The surface this binder covers, on the bromodomain of zebrafish tyrosine-protein kinase BAZ1B, combines an exposed tryptophan, a patch of valines and tyrosine, and a loop rich in acidic residues. The binder is an 82-residue helical miniprotein.

The target sequence: RKKDVELQKCEEILQKIMKFRHSWPFREPVSAEEAEDYQDVITSPMDLTTMQGKFKSSEYHSASDFIEDMKLIFSNAEEYNQPSSNVLTCMSRTEEAFVELLQKS

The starting binder: ERERERRLSPDLWTLSRFVKYLAERMESGEYDEEDEEEAESIMEAVSDEAIEELAARFPRLPPAVREAMRRARRKAERLRAQ

All structures and binding outcomes here are computed predictions, not laboratory measurements.

At the start, the binder's first helix lays Trp13 against the target's Val30, Tyr80 and Val87, and reaches the acidic loop with Arg17. Its second helix runs past the target's Arg21, Trp24 and Asn86. Each mutant is made from the working design, the best so far, and its changes carry forward only if it improves on that design.

The first mutant puts valine in place of Ser16, isoleucine in place of Arg17 and tyrosine in place of Phe18, a combination predicted to be neutral for binding. Ile17 still touches the target's Trp24 and Pro25 but gives up arginine's hydrogen bonds to the target backbone and its salt bridge to target Glu34. The binder's Lys20 picks up that glutamate, which may compensate.

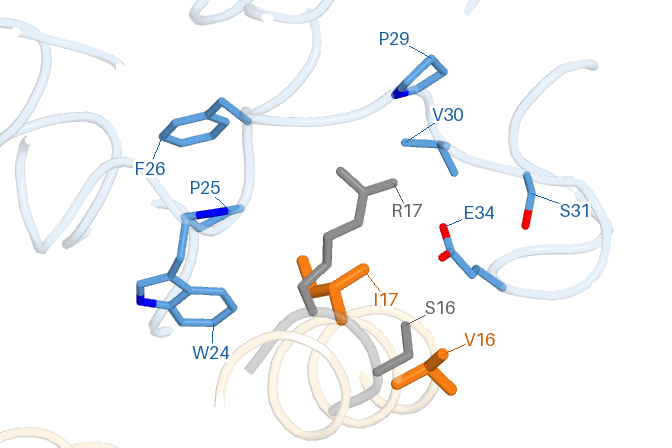
Isoleucine in place of Arg17 and valine in place of Ser16, with old side chains gray, new ones orange, and target residues including Trp24, Pro25 and Glu34 blue. Each close-up shows one of several predicted models, with close polar atoms joined by dashes; the text counts only contacts that most of the models share.

Once methionine is introduced in place of Glu38, on the second helix, the design is predicted to bind more tightly. Glutamate hydrogen-bonds to the target's Trp24 and rests against it, while methionine keeps only the packing. A flexible, nonpolar chain plausibly suits this aromatic neighbor better than a charge does. Met38 joins the working design.

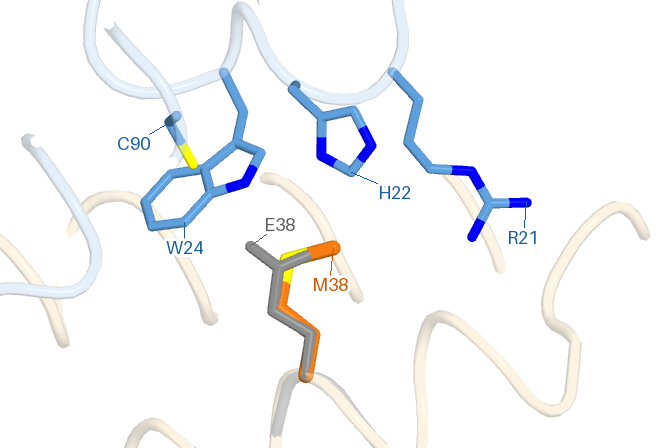
Methionine in place of Glu38, with target Arg21, His22 and Trp24.

The complex with tryptophan in place of the binder's Tyr21 is likely looser, by prediction, than with the working design. The larger ring stays against the target's Arg21 and Trp24 and also reaches Arg27, so the contacts do not explain the loss.

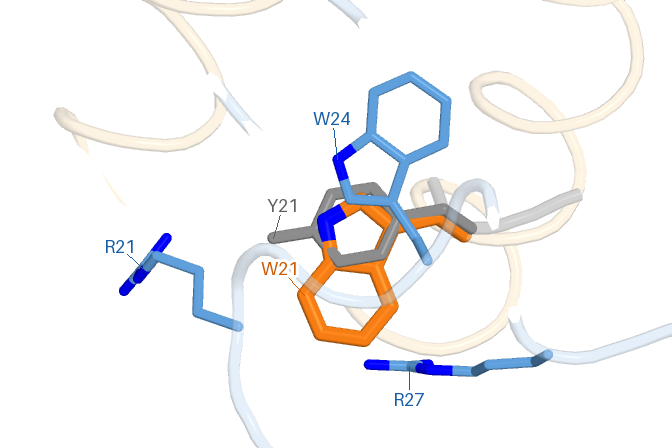
Tryptophan in place of Tyr21, with target Arg21, Trp24 and Arg27.

In terms of predicted binding, phenylalanine in place of Arg17 is a step backward. The ring lies along the target's loop but cannot hydrogen-bond to the backbone of Pro25, Glu28 and Pro29 or pair with Glu34 there. The isoleucine mutant loses those bonds at no net cost, so the ring's bulk may matter, or isoleucine's companion changes may mask a penalty.

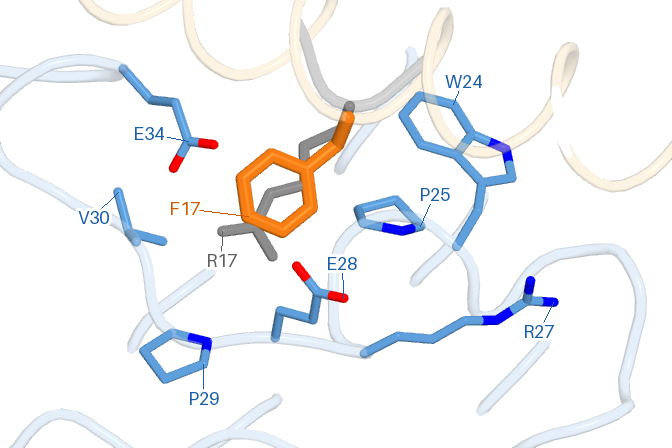
Phenylalanine in place of Arg17, with target Trp24, Pro25, Glu28, Val30 and Glu34.

Think of arginine in place of Pro10 as a neutral change for modelled binding. From the first helix, proline touches the target's Tyr80, and arginine extends that contact to Asn81 and Gln82. It forms no hydrogen bond or salt bridge, and the extra reach brings no clear benefit.

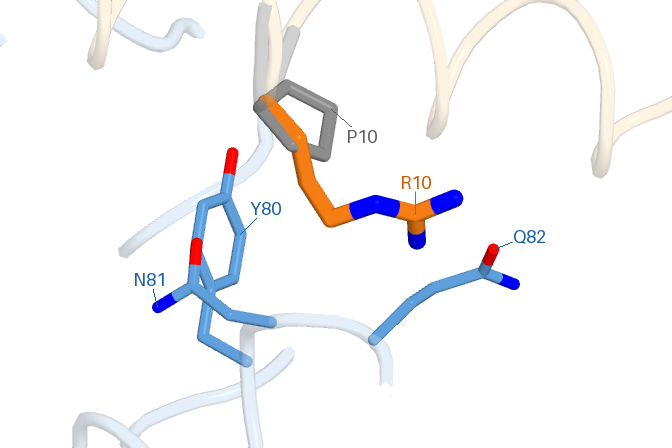
Arginine in place of Pro10, with target Tyr80, Asn81 and Gln82.

Against the target, the form with lysine in place of Asp35 is predicted to perform far worse than the working design. This second-helix aspartate forms a salt bridge with the target's Arg21. Lysine finds no lasting partner, and the binder's Asp32 loses its own bridge to that arginine. A positive charge probably disrupts the acidic cluster that holds it.

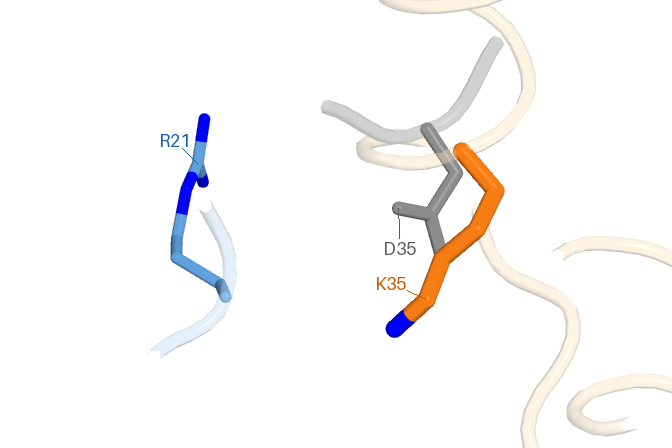
Lysine in place of Asp35, with target Arg21.

Putting phenylalanine in place of Trp13 is predicted to help binding. The smaller ring keeps its hold on the target's Val30, Tyr80 and Val87, and the backbone hydrogen bond to target Glu34 survives, although packing against that residue and Asn81 drops away. Phenylalanine may simply fit this nonpolar patch more comfortably. Phe13 is carried forward alongside Met38.

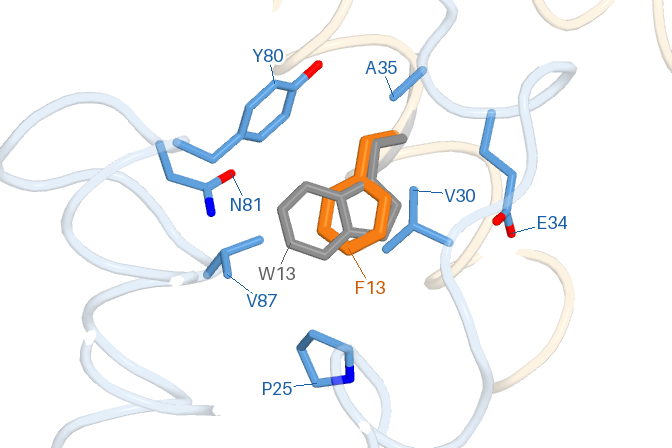
Phenylalanine in place of Trp13, with target Val30, Glu34, Tyr80 and Val87.

Once lysine is introduced in place of Glu5, the binder is expected to be neither tighter nor weaker. Near the start of the first helix, the glutamate has no consistent contact in the working design, and lysine only grazes the target's Glu36.

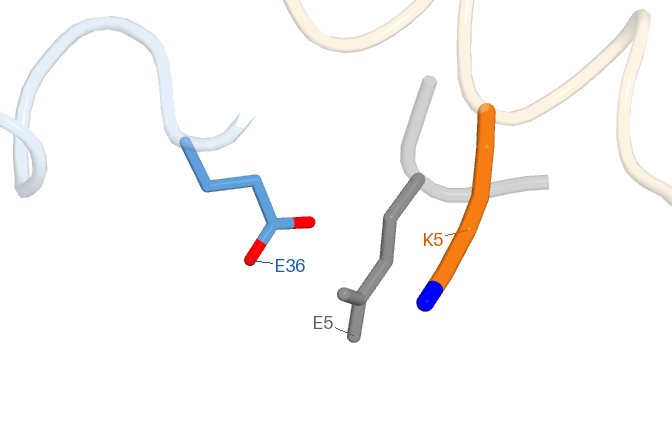
Lysine in place of Glu5, with target Glu36.

The complex bearing histidine in place of Met38 is predicted to be much looser. In the current working design, methionine leans on the target's Arg21, whereas histidine sits against target Trp24. The binder's Glu34 also loses a hydrogen bond to the target's His22. A rigid, polar ring seems a poor substitute for a pliable, nonpolar chain.

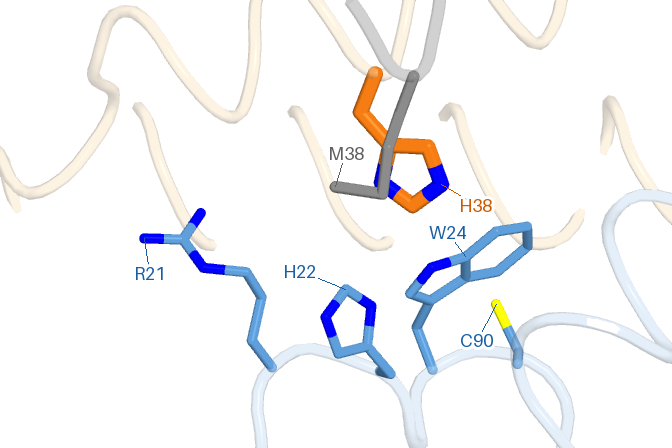
Histidine in place of Met38, with target Arg21, His22 and Trp24.

In terms of computed binding, aspartate in place of Glu5 is neither a gain nor a loss. Neither acid settles against the target, which fits this position's indifference to lysine.

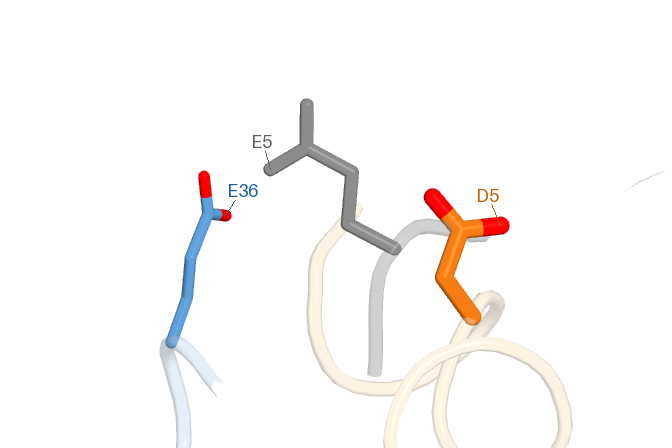
Aspartate in place of Glu5, with target Glu36.

Think of glutamate in place of Ile42 as a large downgrade to predicted binding. From the second helix, isoleucine nestles against the target's Trp24 and Asn86. Glutamate gains a hydrogen bond to the asparagine but leaves the tryptophan. The new bond apparently cannot repay the cost of trading nonpolar packing for a charge.

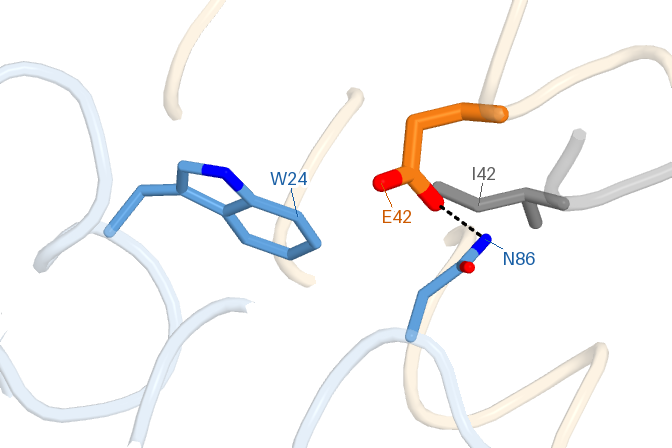
Glutamate in place of Ile42, with target Trp24 and Asn86.

Against the target, the mutant with arginine in place of Ser9, arginine in place of Pro10 and lysine in place of Arg17 is predicted to perform better than the working design. Both arginines form salt bridges with the target's Asp37, where serine offered a hydrogen bond, and Arg10 also hydrogen-bonds to target Tyr80. Lys17 preserves the bridge to the target's Glu34 and the bonds to its backbone at Glu28 and Pro29.

Matching the acidic loop with positive charge is a plausible reason for the gain, but Arg10 alone was neutral earlier, and no single change can take the credit. All three enter the working design.

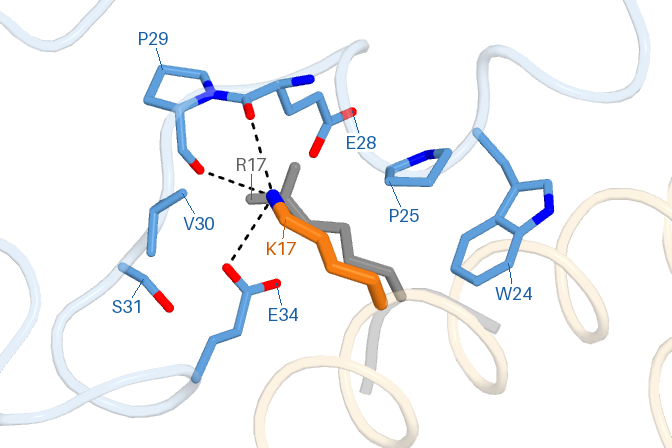
Lysine in place of Arg17, with target Trp24, Glu28, Pro29 and Glu34.

Combining methionine in place of Arg7, arginine in place of Phe13 and tyrosine in place of Arg57 is predicted to hurt binding badly. Position 7 only brushes the target's Gln82 either way. Arg13 gains a salt bridge to target Glu34 but gives up the ring's packing against Tyr80 and Val87. On the third helix, Tyr57 loses arginine's links to the target's Glu33 and Glu36. Either loss could contribute.

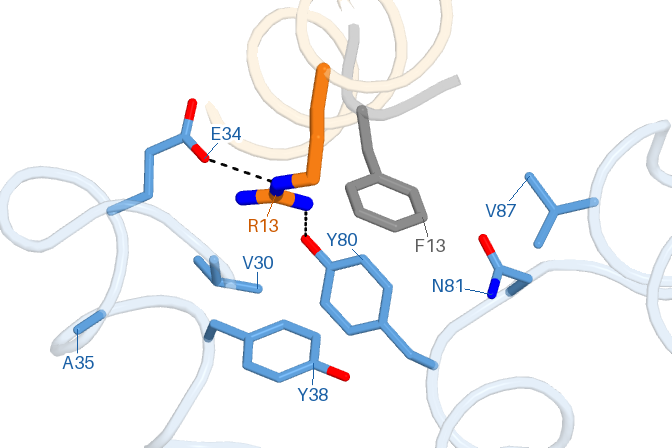
Arginine in place of Phe13, with target Val30, Glu34, Tyr80 and Val87.

Once valine is introduced in place of Phe18, the modelled binder becomes much weaker. Valine still touches the target's Trp24 and adds Asn86, but along the same helix the binder's Phe13 and Thr14 both lose target Val87. The large ring may help seat the first helix, which would also fit tyrosine being tolerated here in the first mutant.

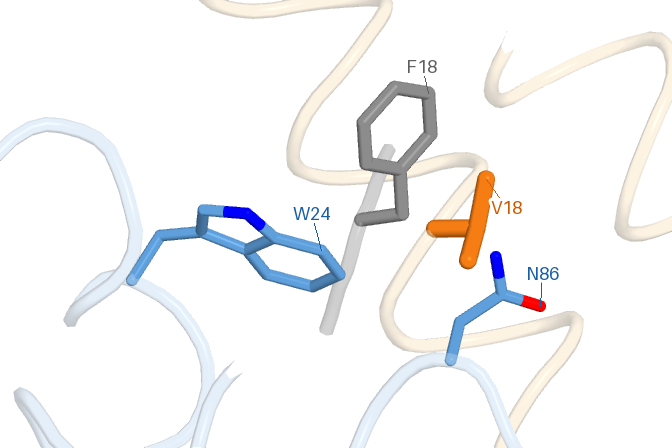
Valine in place of Phe18, with target Trp24 and Asn86.

The predicted complex with lysine in place of Arg57 is about as tight as the working design's. Lysine reproduces both the hydrogen bond to the backbone of the target's Glu33 and the salt bridge to its Glu36, so either long, positive side chain seems to serve.

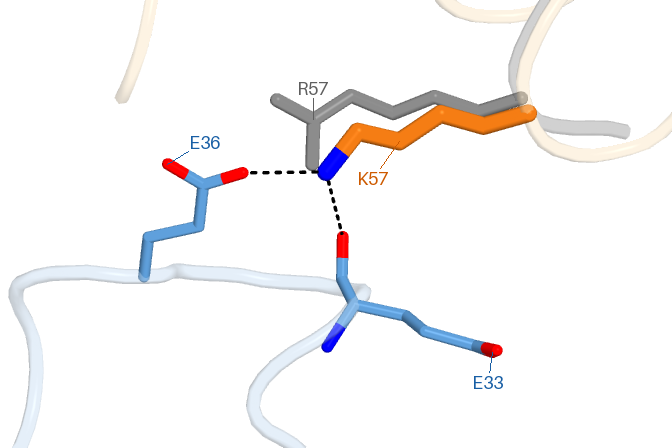
Lysine in place of Arg57, with target Glu33 and Glu36.

In terms of predicted binding, methionine in place of Ile42 is a large step backward. It touches the target's Trp24 and Asn86 just as isoleucine does, though the binder's neighboring Ser41 loses its hydrogen bond to that asparagine. The contacts hardly explain so large a drop, but isoleucine's compact, branched shape may matter as well as its nonpolar character.

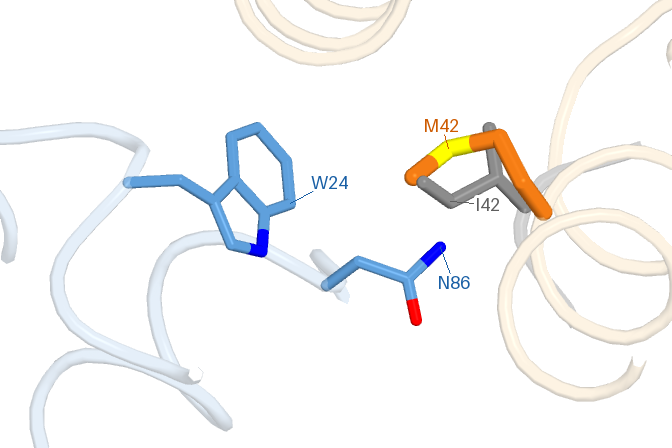
Methionine in place of Ile42, with target Trp24 and Asn86.

Think of asparagine in place of Phe13 as a downgrade to expected binding. The ring spans the target's Val30, Ala35, Tyr80, Asn81 and Val87, while the small, polar amide reaches only its Glu34. The binder's Arg10 also loses its bridge to target Asp37. Uncovering the nonpolar patch is the probable cost.

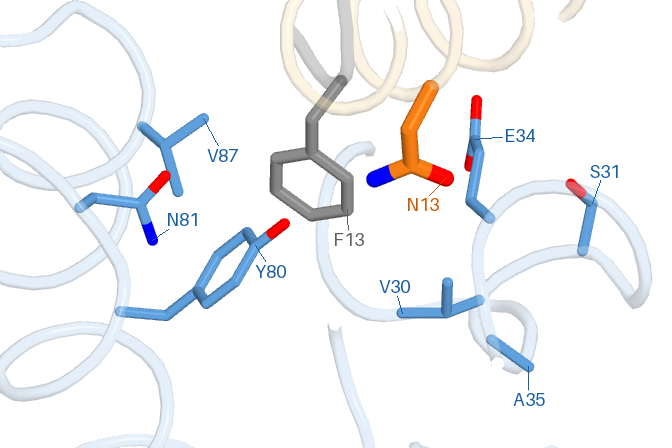
Asparagine in place of Phe13, with target Val30, Glu34, Tyr80 and Val87.

Against the target, the form with histidine in place of Arg9, tryptophan in place of Asp35 and threonine in place of Ile42 is predicted to perform far worse. It cannot be placed reliably on the target, so its contacts are unknown. The replaced residues supplied salt bridges to the target's Asp37 and Arg21 and packing against its Trp24, and the blame cannot be divided among them.

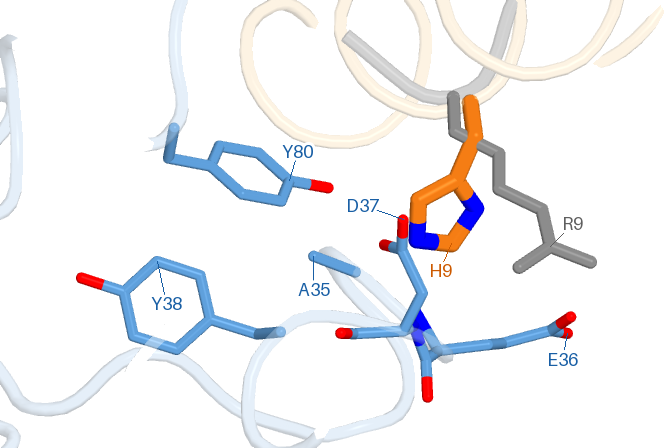
Histidine in place of Arg9, with the mutant laid onto the working design's pose beside target Glu36, Asp37 and Tyr80.

Putting aspartate in place of Tyr21 is predicted to hurt binding severely. Aspartate still touches the target's Trp24 and gains a salt bridge to its Arg27, but the binder shifts, and Arg9 and Arg10 lose their bridges to target Asp37. Since tryptophan also fares worse here, tyrosine may have the size and shape that keep this helix aligned.

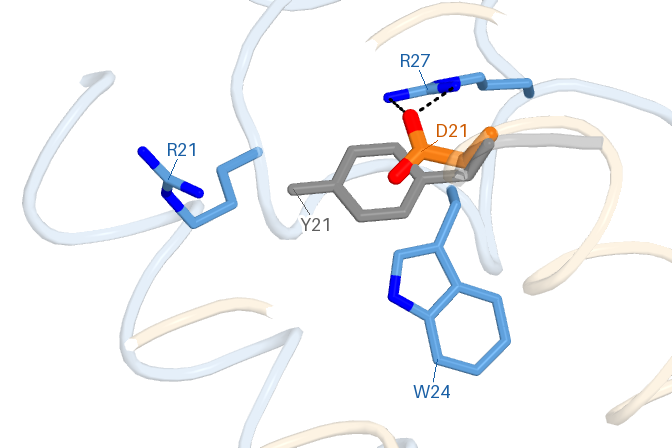
Aspartate in place of Tyr21, with the old binder laid onto the new pose beside target Arg21, Trp24 and Arg27.

The best design overall carries Arg9, Arg10, Phe13, Lys17 and Met38. It is predicted to bind far better than the starting binder, and its interface is modelled with confidence.

Its sequence: ERERERRLRRDLFTLSKFVKYLAERMESGEYDEEDEEMAESIMEAVSDEAIEELAARFPRLPPAVREAMRRARRKAERLRAQ

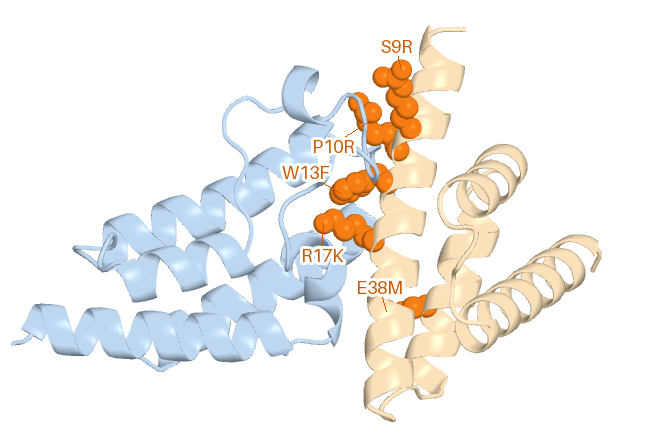
The whole final complex, with the target pale blue, the binder pale orange and the side chains that differ from the start as orange spheres.

Against this target, the predictions favor a closely fitted nonpolar center. On the binder, that means phenylalanine at 13 for the target's Val30, Tyr80 and Val87, and an aromatic ring at 18, tyrosine at 21 and isoleucine at 42 around the target's Trp24. Nearby, at binder position 38, flexible methionine is preferred to glutamate or histidine.

Around that center, they favor complementary charge. Positive side chains at binder positions 9, 10, 17 and 57 meet the target's Asp37, Glu34 and Glu36, though the gain from the first three is seen only as a set. The binder's Asp35 and its acidic neighbors hold the target's Arg21, while binder position 5 accepts either charge.

The predictions argue against a positive charge at binder position 35, polar replacements at 13, 21 or 42, a small side chain at 18, and bulkier rings at 17 or 21. Even a mild swap such as methionine at 42 can be costly, and a new salt bridge or hydrogen bond does not rescue the mutants that disturb the central packing.